Engineer: A binder for this site on the Mycobacterium antibiotic biosynthesis monooxygenase faces a mixed surface, with acidic, basic and greasy side chains lying close to exposed backbone.

The target is: MPVTVLLELKFKPDEVSAARELMGRTLEVTRAFEGNLQTDVLVDEDDEAHWIIYEVWDSVEHDEAYRAFRAGEGKVTQLPPLLAAPPVKTRYVTSDI

The starting minibinder, of 81 residues, is: SRRYRVRVLSNLLAKFAGIFDRIEAAGNGTDAAVALVVRIFRARLDANIERVGATPGEAERFLGLFEELKEDALRKLRAQQ

The predicted pose of the binder on its target:
Amino acid sequence: MPVTVLLELKFKPDEVSAARELMGRTLEVTRAFEGNLQTDVLVDEDDEAHWIIYEVWDSVEHDEAYRAFRAGEGKVTQLPPLLAAPPVKTRYVTSDI
Amino acid sequence: SRRYRVRVLSNLLAKFAGIFDRIEAAGNGTDAAVALVVRIFRARLDANIERVGATPGEAERFLGLFEELKEDALRKLRAQQ
């Protein structure tokens, strides 16, 4: 069953250009991962430093495999210094409402 | 069926090519990020060749196409540096 993940990122205001460069290449790896059905960057129109990464994964297992990669071998060590706040990740299933 | 196998493998290579086109357009590919994408897609290609039961000839064809796409993408990225 596909799942949707929202990853909220709040960047330091003076790091937005660095964030675009880093995340541009980081998310292409995300898009290459087995089970990634969609990955979009949503930028708050009132705050360019506030992003939601919108991801759809073919299953919970695909999402979890990707997160394990990022917790280990694929850790993006350049990301934390750019953030003004810790990332917030939430996961959803699609309702048939 | 042969049509199904070809479609699955072709769609995978199309996604691989599209990711490299996006990296090229952004002008921000690094050797490390590119190597990870290549490694991930090679693993996916190998797994899908096995899963769909591709013939040896089909496997050779699609692995060869993968190598061609990889080399073309690396050439284009080096030209940007």

Analyst: Every structure and binding verdict here comes from computation, not experiment.

Engineer: In binder helix 2, V37 rests against target V29 and A32, while R44 hydrogen-bonds to the target's A32 backbone and pairs with its E34. Is complex formation predicted to be favoured or disfavoured by V37I+R44K?

Analyst: Disfavoured. No reliable pose emerges, so contacts cannot explain the loss.

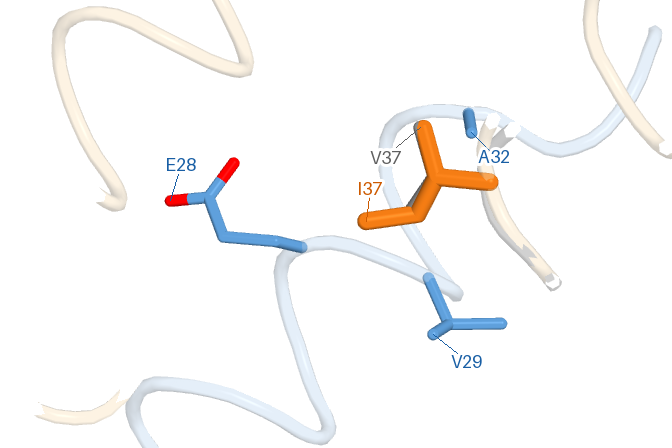
V37I overlaid on the starting pose near target E28, V29 and A32, with the old side chain gray, the new orange and target residues blue. Throughout, dashed lines are the polar contacts of just the one model drawn; the description keeps to bonds found in a majority of the models.

Engineer: At those same positions, would V37T+R44N bind better or worse than the start?

Analyst: Worse, by prediction. The pose is again uncertain, and neither swap can be singled out.

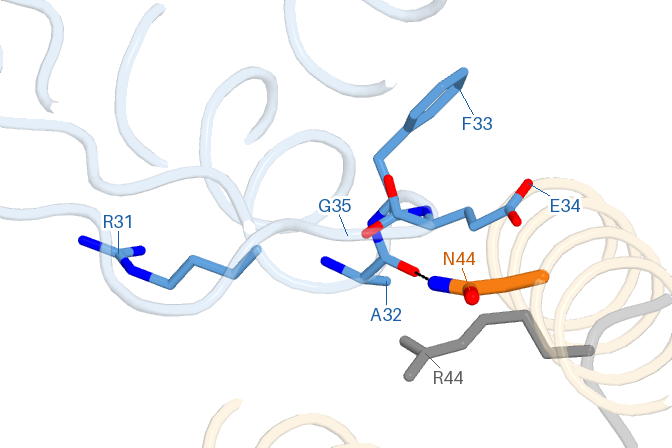
R44N beside target A32, F33 and E34.

Engineer: I40, also in helix 2, touches target A32 and F33. Does I40L+R44N make this a better binder?

Analyst: Yes, a far better one in the model, and it becomes the best design so far. L40 lies against target F33 and F69. N44 keeps the backbone bond and touches target E34 without a salt bridge. Binder K15 and A47 gain packing against target R31 and E34 respectively, while binder T30 leaves target R25. The pair may seat the helix better. Since R44N also appears in the previous mutant, its partner swap evidently matters.

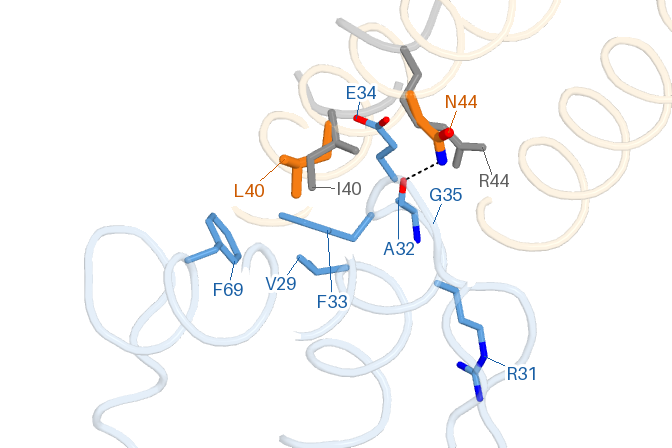
I40L+R44N near target A32, F33, E34 and F69.

Engineer: A33 in helix 2 has no lasting target contact. Does A33E favour or disfavour the modelled complex?

Analyst: It favours it, and is kept. E33 packs against target R25 and forms a salt bridge with it, and binder N28 now reaches that arginine too. Pairing opposite charges probably explains the gain.

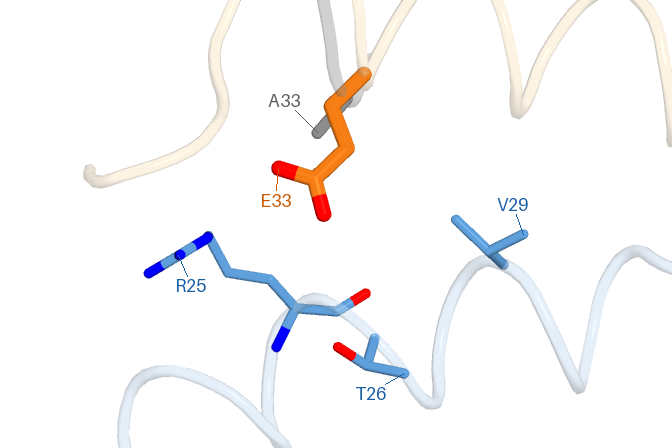
A33E beside target R25, T26 and V29.

Engineer: E33K+N44R replaces that glutamate and the asparagine bonded to target A32. Would it bind better or worse than the best design so far?

Analyst: Far worse, in the prediction, with no trustworthy pose. Lysine could repel target R25, but the two effects cannot be separated.

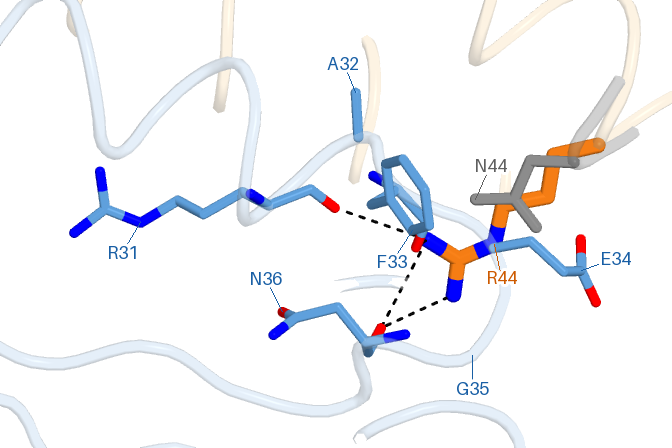
N44R near target A32, E34 and G35.

Engineer: Binder loop residue G29 has no steady contact, and F41 in helix 2 meets target A32. Does G29F+F41M improve predicted binding?

Analyst: It does, and both swaps carry forward. F29 lies across target R25 and E28, while M41 only grazes target A32. Binder K15 adds a hydrogen bond to target N36, though binder I23 and E33 lose some packing. The ring plausibly helps by covering the carbon stems of two charged side chains, but it is not tested alone.

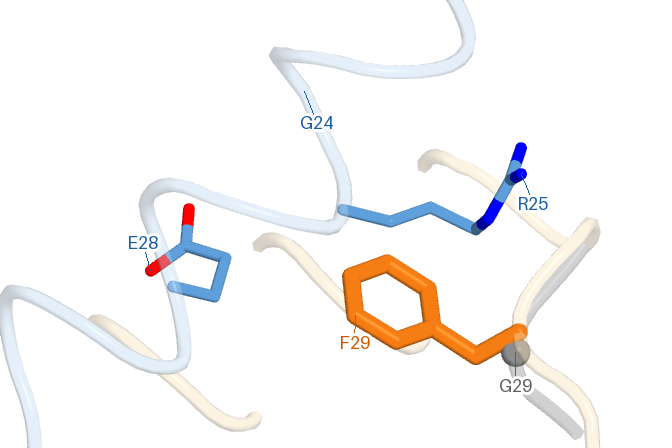
G29F beside target G24, R25 and E28.

Engineer: In helix 2, V37 touches target V29 and A47 touches target E34. Is the complex favoured or disfavoured by V37I+A47S?

Analyst: Neither, as computed, so it is not adopted. I37 also reaches target E28 and S47 hydrogen-bonds to target E34, while binder L40 loses target A32. Extra contacts need not bring a net gain.

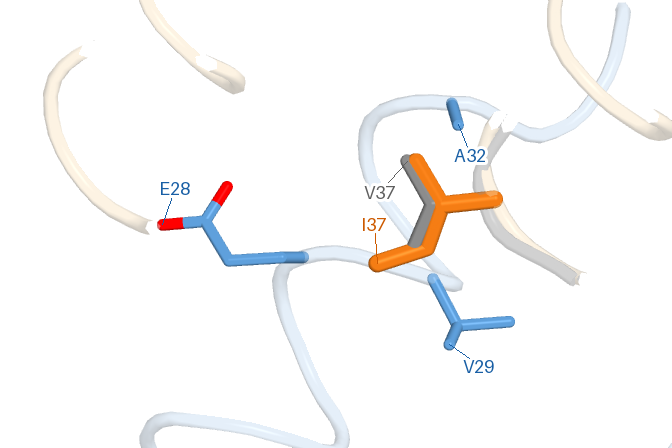
V37I near target E28, V29 and A32.

Engineer: L77 in helix 3 makes no steady target contact. Would L77F bind better or worse?

Analyst: About the same, by prediction, so leucine stays. Binder E33 regains packing on target R25, but F77 remains off the interface, which probably explains the indifference.

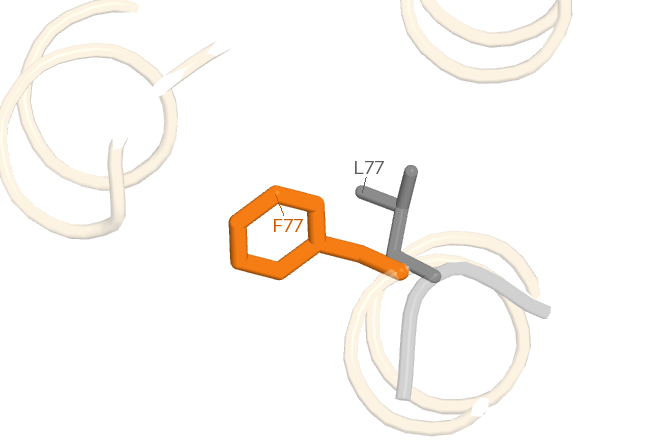
L77F, with no target residue close enough to draw.

Engineer: R22 in helix 1 forms a salt bridge with target E28, close to target R31, and binder E33 pairs with target R25. Does R22Q+E33N make a better binder?

Analyst: No, a far worse one is predicted. Both amides barely reach the former partners, and binder I19 and L40 each lose a contact. Removing two salt bridges is the likely cost.

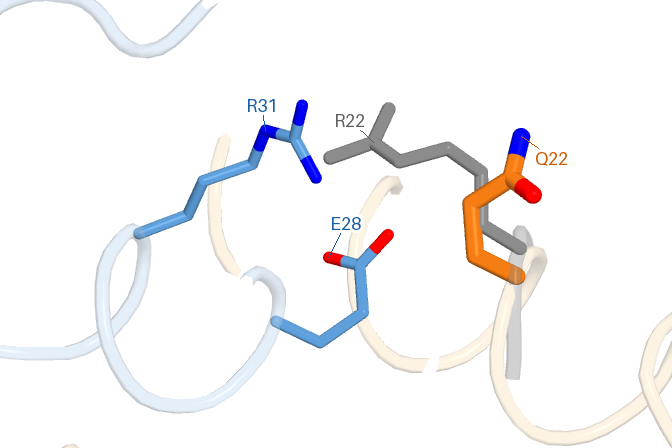
R22Q beside target E28 and R31.

Engineer: Binder L40 currently sits against target A32 and F33. Is association favoured or disfavoured by L40T?

Analyst: Neither, in the model, and L40 stays. Threonine keeps both contacts, although binder R39 loses its salt bridge to target E73. A smaller side chain apparently suffices here.

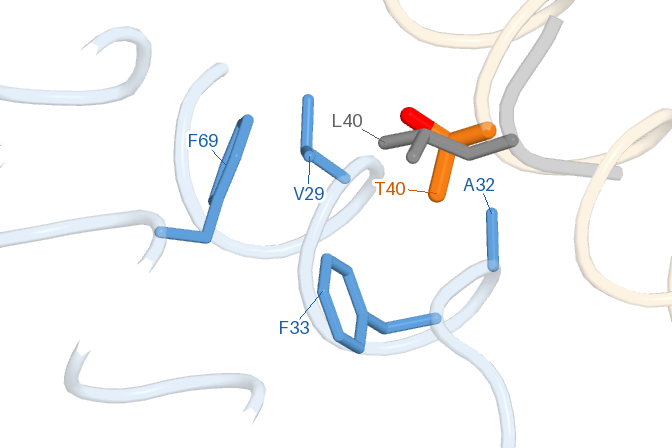
L40T among target V29, A32, F33 and F69.

Engineer: Binder loop residue N28 touches target R25, and binder A47 meets target E34. Would N28Y+A47F bind better or worse?

Analyst: Worse, as modelled. Both rings keep those contacts, with Y28 adding target E21 and F47 adding target H62. The contacts do not explain the decline.

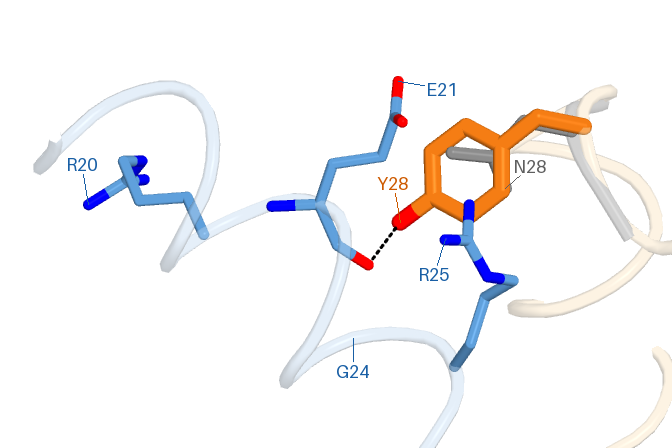
N28Y near target E21, G24 and R25.

Engineer: Binder M41 brushes target A32, and R61 in helix 3 has no steady partner on the target. Does M41A+R61Y improve the binder?

Analyst: No, predicted binding is no different, and neither is kept. A41 still only brushes the target, Y61 stays clear, and binder L40 trades target A32 for F69. Both swapped positions seem peripheral.

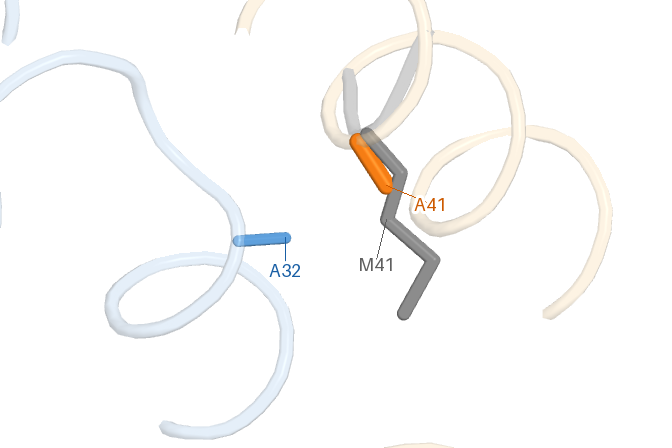
M41A beside target A32.

Engineer: E33R reverses the binder charge paired with target R25. Is complex formation favoured or disfavoured?

Analyst: Disfavoured, by prediction. Two positive charges now sit together where the salt bridge was. This single swap supports a preference for an acid at binder position 33.

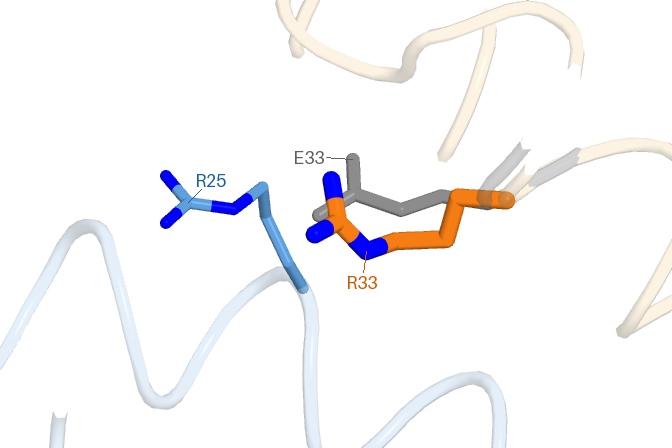
E33R beside target R25.

Engineer: I19 in helix 1 nestles against target E28, R31 and A32, and binder L40 against target A32 and F33. Would I19R+L40Y bind better or worse?

Analyst: Far worse, in the model. R19 pairs with target E28 but sits near the positive target R31, while Y40 adds target F69. Binder R22 loses its salt bridge, and binder K15 a hydrogen bond. The new arginine may compete with R22, though the tyrosine's bulk could also contribute.

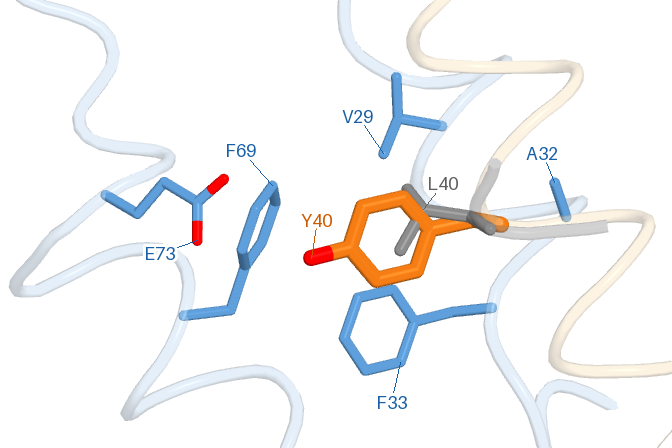
L40Y among target A32, F33, F69 and E73.

Engineer: Binder M41 grazes target A32, while binder N44 bonds to that residue's backbone and touches target E34. Does M41A+N44Q make a better binder?

Analyst: No, predicted binding is far worse. Q44 keeps both contacts and A41 remains marginal, but binder A47 leaves target E34 and binder K15 loses a bond to target N36. Glutamine's extra carbon may preserve its own bond at its neighbours' expense.

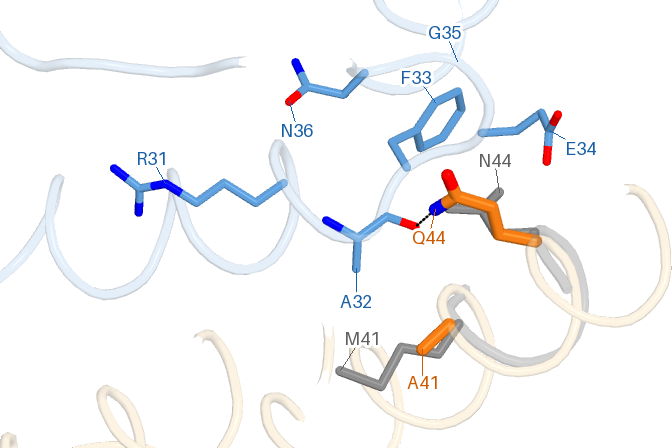
M41A+N44Q near target A32, E34 and N36.

Engineer: K15 in helix 1 hydrogen-bonds to the backbone of target R31 and N36 and to the latter's side chain. Binder F29 covers target R25 and E28. Does K15F+F29D favour or disfavour the complex?

Analyst: It is predicted to disfavour it strongly. F15 touches target R31 and L37 but makes no hydrogen bonds, D29 puts negative charge near target E28, and binder R22 loses its salt bridge. Repulsion and lost bonds may both contribute.

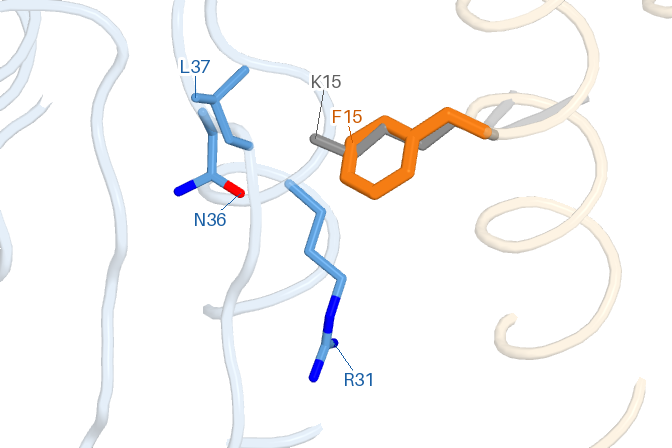
K15F beside target R31, N36 and L37.

Engineer: Replacing that same lysine, would K15Y alone bind better or worse?

Analyst: About the same, as computed, so lysine stays. Y15 gives up the backbone bonds but packs against target R31 and L37 and hydrogen-bonds to target N36. A ring can therefore fit, suggesting that the previous mutant suffers from D29, the missing hydroxyl, or both.

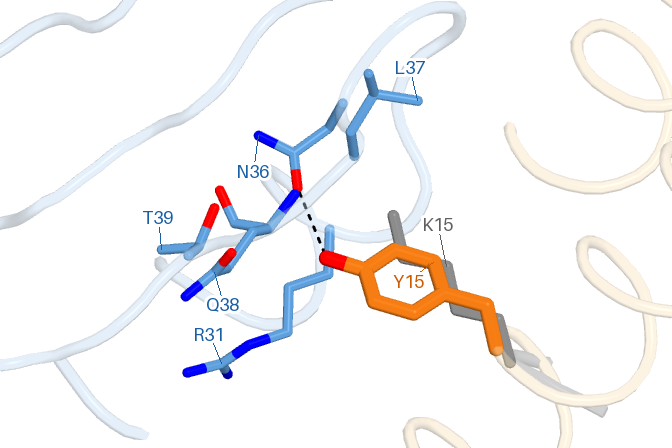
K15Y beside target R31, N36 and L37.

Engineer: Binder R22 pairs with target E28, and binder N28 touches target R25. Does R22L+N28H improve the binder?

Analyst: No, it is expected to bind far worse. Both new residues touch the same partners, but the salt bridge is gone and binder L40 loses target A32. The lost charge pair is the likelier cause, though it is not isolated.

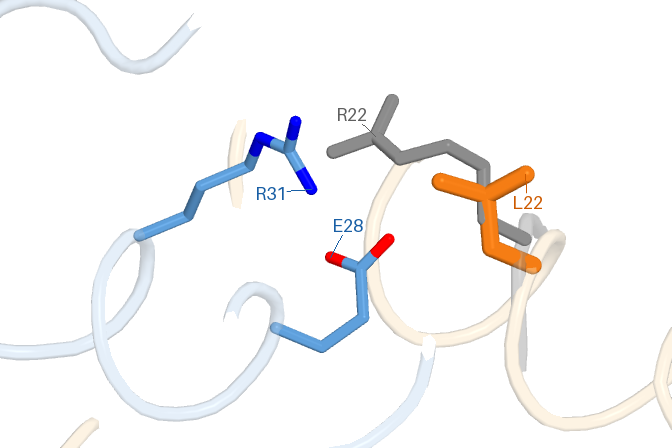
R22L beside target E28 and R31.

Engineer: With binder M41 only skimming target A32, is the complex favoured or disfavoured by M41A alone?

Analyst: Neither, by prediction, so methionine stays. A41 also just skims the target, and binder L40 shifts from target A32 to F69. This points to glutamine as the main liability in M41A+N44Q.

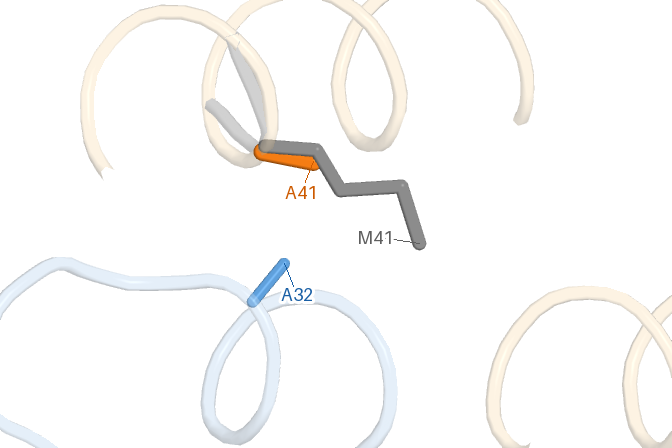
M41A next to target A32.

Engineer: Which design ranks best overall?

Analyst: The one carrying G29F+A33E+I40L+F41M+R44N, predicted to bind far better than the start, with a confidently modelled interface.

Its sequence is: SRRYRVRVLSNLLAKFAGIFDRIEAAGNFTDAEVALVVRLMRANLDANIERVGATPGEAERFLGLFEELKEDALRKLRAQQ

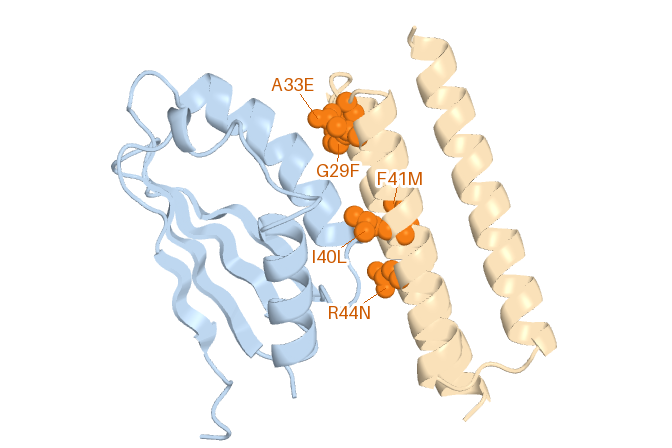
The final complex, with the target pale blue, the binder pale orange and side chains that differ from the start as orange spheres.

Engineer: What does this target want from a binder?

Analyst: The predictions favour complementary charges along the target helix: glutamate at binder position 33 for target R25, and arginine at 22 for target E28. Every mutant seen to lose that second bridge fares far worse, although each carries two swaps. Around these charges, the favoured design has nonpolar packing, with binder I19 against target E28, R31 and A32, binder F29 over target R25 and E28, and binder L36, V37 and L40 on the target patch of V29, A32, F33 and F69.

At binder position 44, a short asparagine bonded to the target's A32 backbone appears preferable to longer side chains. Position 15 accepts lysine or tyrosine, both hydrogen-bonding to target N36. Threonine is tolerated at 40 and alanine at 41, and the swaps in helix 3 bring no gain.

The predictions argue against positive charge at binder position 33 and glutamine at 44. With less certainty, because they come from paired swaps, they also discourage a neutral residue at 22, an acid at 29, arginine at 19 with tyrosine at 40, and bulky rings at both 28 and 47.